The target was a histone-lysine N-methyltransferase from Helotiales, possibly a single domain of it.

Target sequence: MSATAEGTCQTCHKPGNKLKCTNCSATYYCDTACQKSDWPLHKTRCKFLQNHPSGATSTTNGSADPQPQTIPCVIITASPTSYAKTFLPSTHPIFNTRALPITTKIGYPLVMARMAEHLPRGPATDNQHATWLNIDPGSGFAPEHWQGGIGDVVVASADGTPLYLDTLGAITDYVSSILDEFGEGKGAPRHMYSRAALDTEYLEA

Starting minibinder sequence: SAAARLVERLLAERGERVRVRILVVYPVTEDVSVYVARDISSGEPRYYAVLYDAAEPSSFDYNLFYSRRKAGRHARRLAR

Every structure and outcome described here was computed, and none was measured.

## Round 1: Val25 to Gln

The Val25 to Gln variant probably bound less strongly than the starting design, which remained the reference, the best design so far. Position 25 lies in the binder's first strand, where its backbone hydrogen-bonded to target Thr81, Ser82 and Tyr83 while valine rested against Ser82. Glutamine kept all of this, but the binder shifted: its Val24 left target Thr81 and its Arg73 left target Ala205, while new contacts formed with target Ser176 and Glu201. Valine branches at its beta carbon, next to the backbone, a shape that favors strands, so flexible glutamine may have supported the pairing less well.

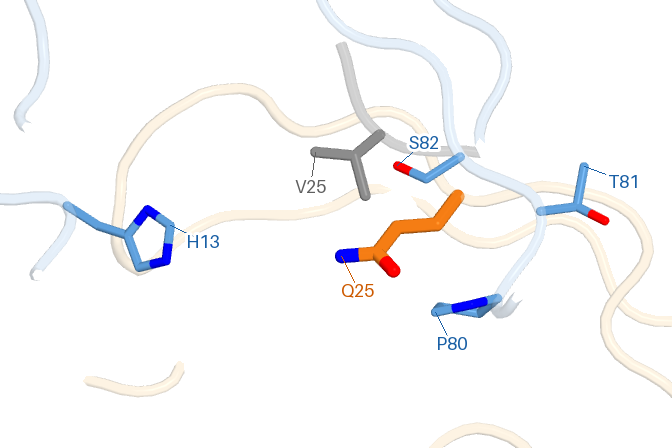
Val25 to Gln near target His13, Pro80, Thr81 and Ser82, with the old side chain in gray, the new one in orange and target residues in blue. Each close-up shows one of several predicted models, with close polar atoms joined by dashes; the description keeps to bonds found in a majority of the models.

## Round 2: Val24 to Leu

With the reference as the baseline, Val24 to Leu raised predicted affinity, and the replacement was carried forward. On the same strand, valine had packed against target Thr81, Tyr83 and His129. Leucine kept these and also reached Ser82, suggesting that one more carbon filled the site better. Elsewhere, binder Pro27 traded target Leu165 for Thr8, binder Ser33 met target Pro15, and binder Arg68 lost its salt bridge to target Asp173.

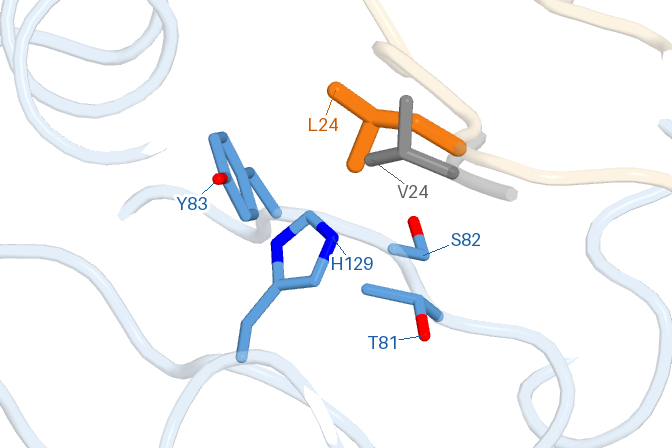
Val24 to Leu beside target Thr81, Ser82, Tyr83 and His129.

## Round 3: Leu24 to Gln

The predicted outcome of Leu24 to Gln was a large loss of binding, so leucine stayed. The variant could not be placed reliably on the target, leaving no new contacts to inspect. Glutamine is close to leucine in size but ends in a polar amide. Burying that group against target Tyr83 and His129 would probably mean shedding water without finding good replacement hydrogen bonds.

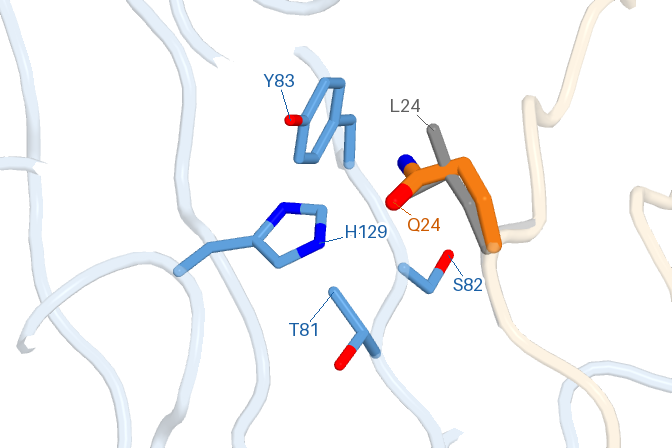
Leu24 to Gln, laid onto the earlier design's pose, with target Thr81, Ser82, Tyr83 and His129.

## Round 4: Gly72 to Asn

Carrying Gly72 to Asn, the binder was predicted to bind better, and it became the reference. Glycine, in the binder's second helix, had only grazed target Asp173. Asparagine packed against that residue and hydrogen-bonded to it, as an amide readily does with a carboxylate. This new link plausibly outweighed two lost contacts, between binder Leu24 and target Ser82 and between binder Arg68 and target Trp132.

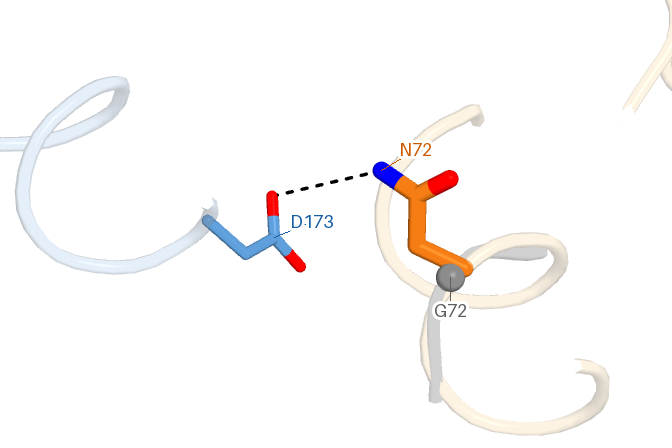
Gly72 to Asn next to target Asp173.

## Round 5: Val25 to Met

The expectation for Val25 to Met was weaker binding, and valine was kept. Methionine preserved the backbone hydrogen bonds and the packing on target Ser82, and it extended to target Thr8 and His13. Touching more of the target was therefore not enough. Like glutamine, methionine is flexible and lacks a beta branch, which pointed again to the importance of a firm strand.

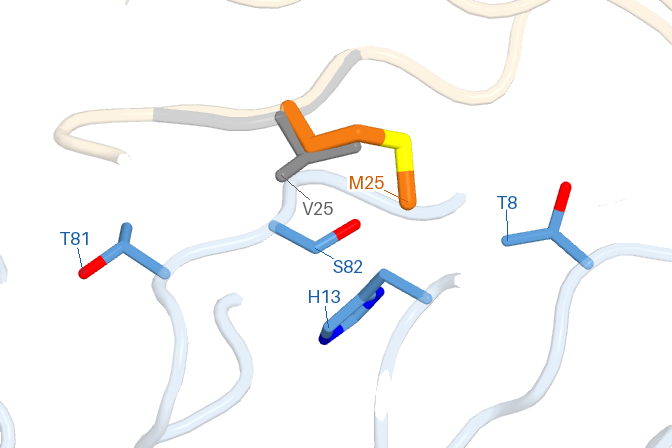
Val25 to Met with target Thr8, His13, Thr81 and Ser82.

## Round 6: Arg73 to Val

The Arg73 to Val variant was predicted to keep about the affinity of the reference, and it was not adopted. From the second helix, arginine had packed on Ala205, the last residue of the target chain. The shorter valine hardly reached it, and binder Glu30 also lost contact with target Gly7. Neither contact appeared to contribute much.

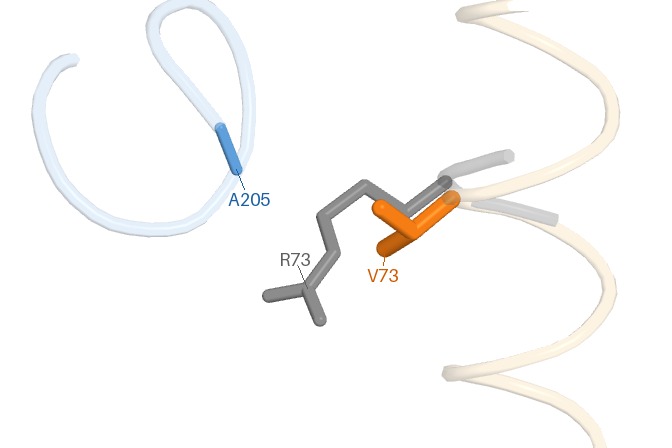
Arg73 to Val near target Ala205.

## Round 7: Tyr26 to Phe

The Tyr26 to Phe variant probably bound far less strongly, so tyrosine remained. Both rings packed from the first strand against target Tyr83 and Leu165, and the contacts did not explain the drop. The only chemical difference is tyrosine's hydroxyl group. It may have served a polar role at the interface or within the binder, although no hydrogen bond to the target was identified.

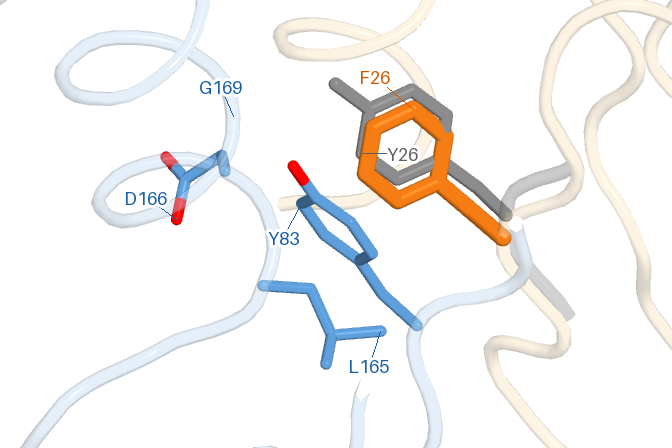
Tyr26 to Phe among target Tyr83, Leu165, Asp166 and Gly169.

## Round 8: Ile22 to Val

Relative to the reference, Ile22 to Val left predicted affinity near baseline, and the reference stood. Isoleucine, in the first strand, had leaned on target Pro80. Valine, one carbon smaller, made no lasting contact with the target. Since both residues suit a strand, the result suggested that the contact with Pro80 was dispensable.

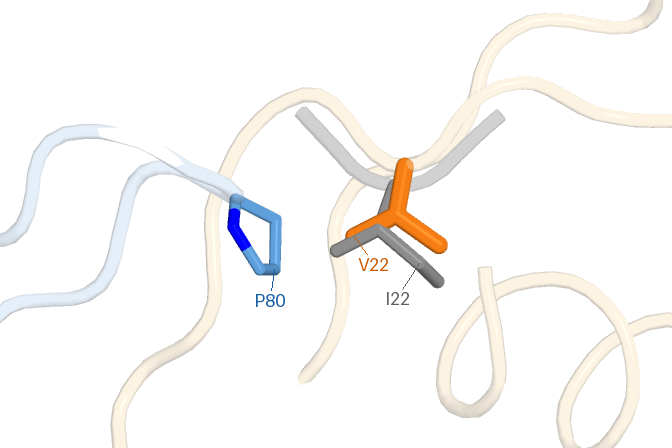
Ile22 to Val near target Pro80.

## Round 9: Val25 to Ile and Ser59 to Ala

The computed outcome of Val25 to Ile together with Ser59 to Ala was a gain in binding, and both were carried forward. Isoleucine retained valine's backbone hydrogen bonds and packing on target Ser82, and added target His13. Binder position 59, in a loop, had no stable target contact before or after, while binder Glu30 lost target Gly7.

Isoleucine offers extra reach while keeping the beta branch, which makes it an appealing explanation. Neither replacement was tested alone, however, so the gain belonged to the pair.

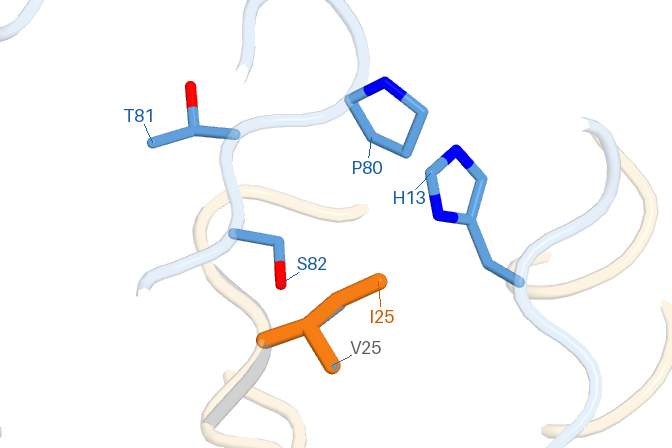
Val25 to Ile with target His13, Pro80, Thr81 and Ser82.

## Round 10: Leu24 to Arg

Carrying Leu24 to Arg, the binder was expected to bind far worse than the reference, which was retained. Leucine had been nestled against target Thr81, Tyr83 and His129, whereas the arginine variant had no dependable bound structure. A long, charged side chain was probably hard to accommodate where a compact hydrocarbon had fitted.

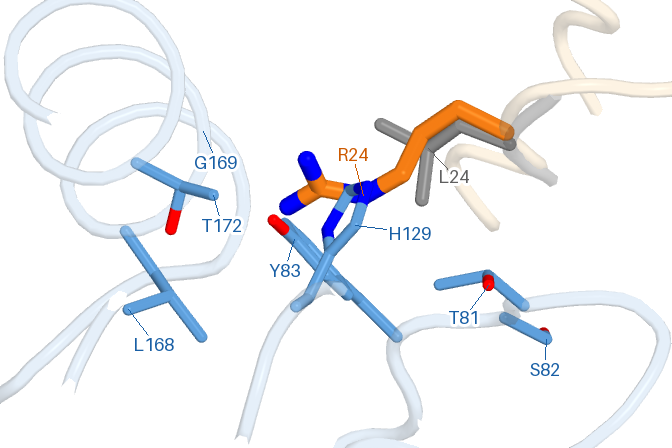
Leu24 to Arg, laid onto the earlier design's pose, with target Thr81, Ser82, Tyr83, His129, Leu168, Gly169 and Thr172.

## Round 11: Ile25 to Leu

The prediction for Ile25 to Leu was much weaker binding, so isoleucine stayed. Leucine made the same backbone hydrogen bonds and touched the same target residues, His13 and Ser82, so the contacts offered no explanation. The two side chains are isomers, but leucine branches one carbon farther from the backbone. Glutamine, methionine and leucine had now each fared worse than the beta-branched residue they replaced, suggesting that shape mattered more here than hydrophobicity alone.

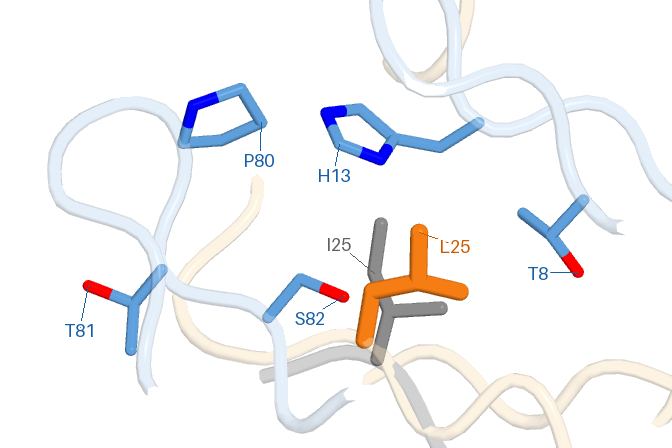
Ile25 to Leu with target Thr8, His13, Pro80, Thr81 and Ser82.

## Round 12: Arg69 to Ile

The Arg69 to Ile variant was predicted to lose affinity and was set aside. In the reference, this arginine on the second helix formed salt bridges with target Asp173 and Asp180, hydrogen-bonded to Ser176 and packed on Ser177. Isoleucine only brushed Asp173 and Ser177, and it had no charge to offer this acidic surface. Binder Arg68 picked up a salt bridge to target Asp173 and binder Val28 a backbone hydrogen bond to target Lys85, but these apparently did not compensate.

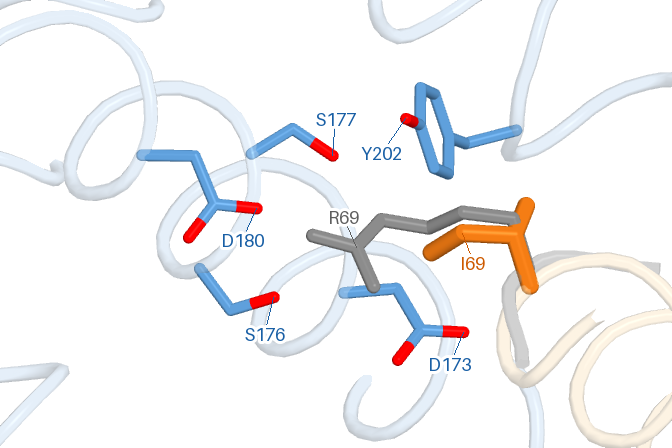
Arg69 to Ile facing target Asp173, Ser176, Ser177, Asp180 and Tyr202.

## Round 13: Ala71 to Val

The Ala71 to Val variant probably bound about as strongly as the reference, and alanine was kept. Although position 71 adjoins Asn72 in the binder's second helix, neither side chain there held a contact with the target. Successive helix residues point about a hundred degrees apart, so the added bulk probably faced away from the interface.

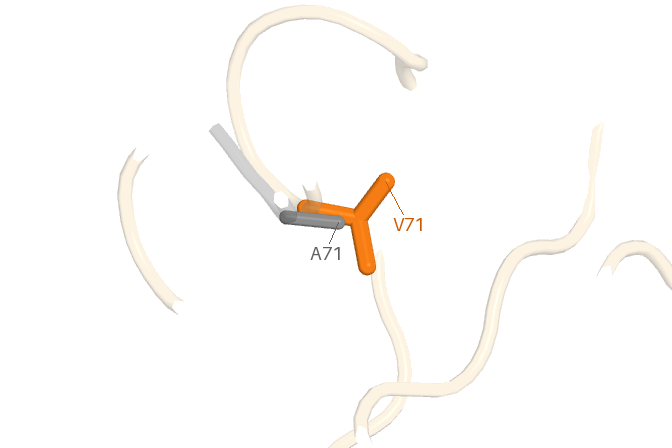
Ala71 to Val, with no target residue close enough to be drawn.

## Round 14: Leu24 to His and Ala54 to Ser

Against the reference, Leu24 to His combined with Ala54 to Ser sharply lowered predicted affinity, and neither was kept. Leucine had packed on target Thr81, Tyr83 and His129, and alanine, in a binder loop, on target Pro15. No trustworthy complex emerged for the variant. A rigid, polar ring at position 24 would fit the earlier losses there, but the serine could also have contributed.

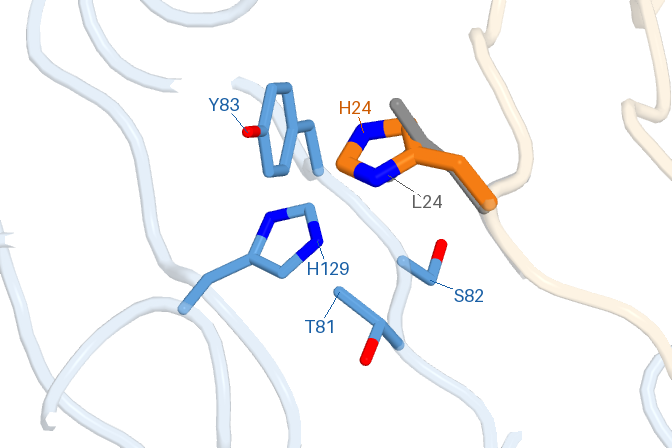
Leu24 to His, laid onto the earlier design's pose, with target Thr81, Ser82, Tyr83 and His129.

## Round 15: Leu24 to Pro and Arg80 to Met

The modelled outcome of Leu24 to Pro with Arg80 to Met was a large loss of binding, and the reference was unchanged. The variant's position on the target was uncertain. Proline removed leucine's side chain and tends to distort strands. Arg80, the binder's last residue, had packed on and formed a salt bridge with target Asp166, and had hydrogen-bonded to the backbone of target Leu203 and Ala205. Methionine cannot supply those polar links. Either replacement, or both, could have been responsible.

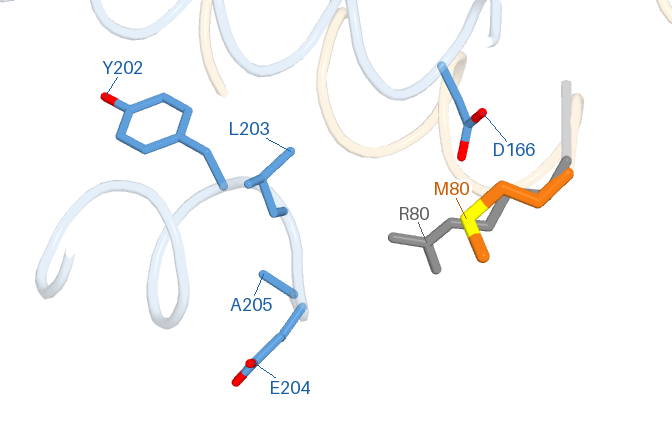
Arg80 to Met, laid onto the earlier design's pose, with target Asp166, Tyr202, Leu203, Glu204 and Ala205.

## Round 16: Leu24 to Met

Carrying Leu24 to Met, the binder was predicted to bind far worse, so leucine again remained. The variant had no convincing placement to compare with leucine's packing on target Thr81, Tyr83 and His129. Methionine is hydrophobic and similar in volume, so polarity could not account for every loss at this position. The site seemed also to require a compact, branched shape, which valine and leucine share.

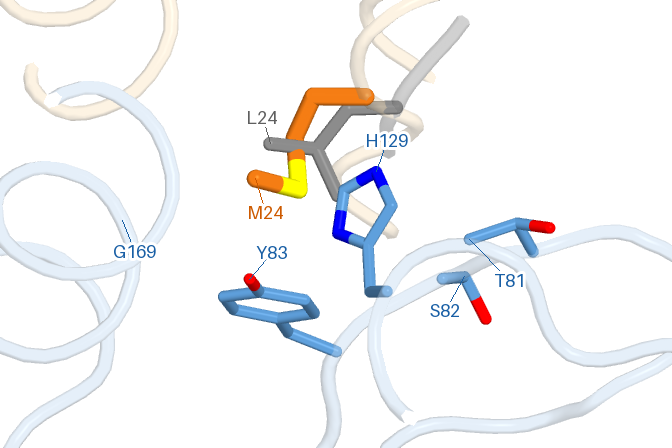
Leu24 to Met with target Thr81, Ser82, Tyr83, His129 and Gly169.

## Round 17: Arg77 to Glu

The expected effect of Arg77 to Glu was a marked weakening of binding, and arginine was retained. Near the end of the second helix, it had only just touched target Ala205, and glutamate made no persistent contact. The effect spread to neighbors: binder Arg73 left target Ala205, and binder Arg80 lost its packing on target Asp166 and its hydrogen bond to Leu203. The target is acidic in this region, so reversing the charge may have pushed the helix end away.

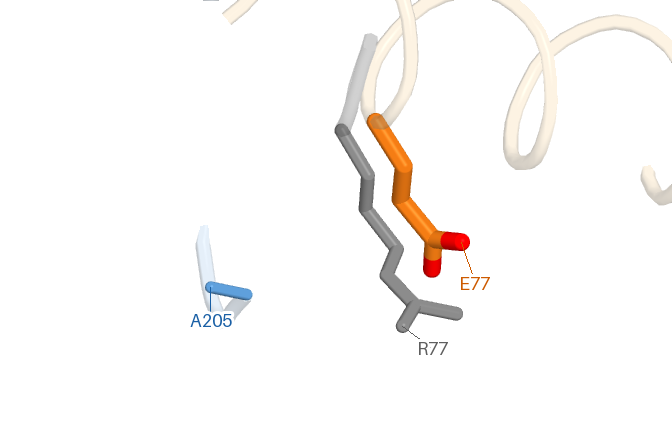
Arg77 to Glu near target Ala205.

## Round 18: Pro27 to His

The Pro27 to His variant was predicted to gain affinity and became the reference. Proline, at the end of the first strand, had packed on target Thr8 and Tyr83, but it has no backbone NH to donate. Histidine formed a backbone-to-backbone hydrogen bond with Tyr83 and packed on Ala84. Binder Val28 added a backbone hydrogen bond to target Lys85, and binder Leu24 regained target Ser82.

In exchange, binder Ala2 lost target Cys12, and binder Ile25 lost target His13 and its hydrogen bond to Ser82. Longer strand pairing was the likely benefit, perhaps owing more to the removal of proline than to histidine itself.

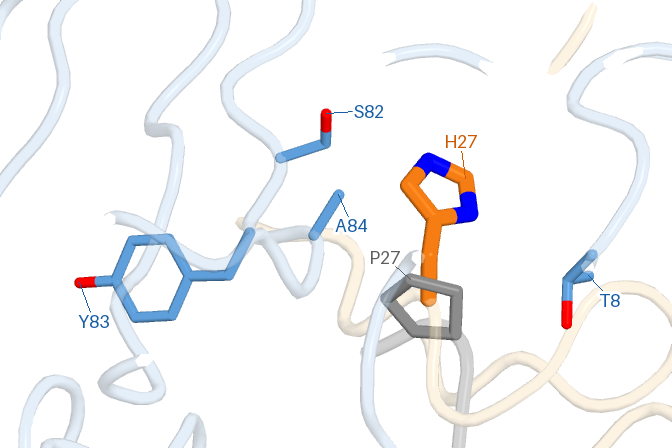
Pro27 to His with target Thr8, Ser82, Tyr83 and Ala84.

## The design and its target

The best design overall carried Val24 to Leu, Val25 to Ile, Pro27 to His, Ser59 to Ala and Gly72 to Asn. It was predicted to bind far better than the starting design, with a confidently modelled interface.

Final sequence: SAAARLVERLLAERGERVRVRILLIYHVTEDVSVYVARDISSGEPRYYAVLYDAAEPSAFDYNLFYSRRKANRHARRLAR

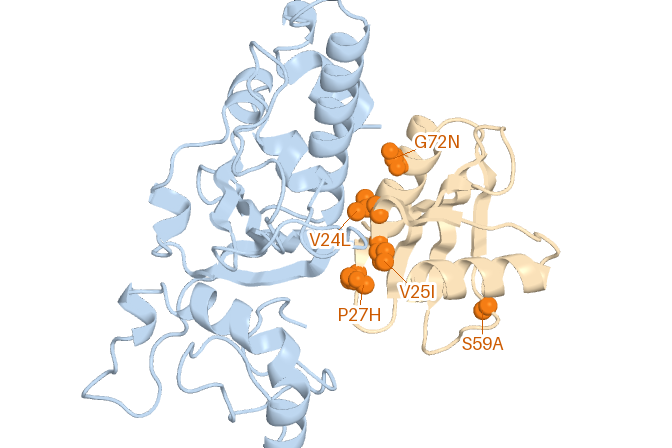
The whole final complex, with the target in pale blue, the binder in pale orange and the side chains that differ from the start as orange spheres.

The predictions favored a binder that grips this target in two places. The first was a strand paired with target Thr81 to Lys85. Binder position 24 did best with leucine against target Tyr83 and His129, position 25 with a beta-branched residue, and position 26 with tyrosine against target Tyr83 and Leu165. Position 27 appeared to benefit from a backbone free to hydrogen-bond.

The second was a positively charged helix along the target's acidic surface. Binder Asn72 hydrogen-bonded to target Asp173, while binder Arg69, Arg76 and Arg80 ended in salt bridges with target Glu201, Asp173 and Asp166, respectively. Of those three arginines, only Arg69 was tested alone, and its partners varied between designs.

Binder positions 22, 71 and 73 tolerated valine with little predicted effect. The predictions disfavored polar or long, flexible side chains at 24, residues without a beta branch at 25, loss of the hydroxyl at 26, a hydrophobic substitute for the arginine at 69, and a negative charge at 77.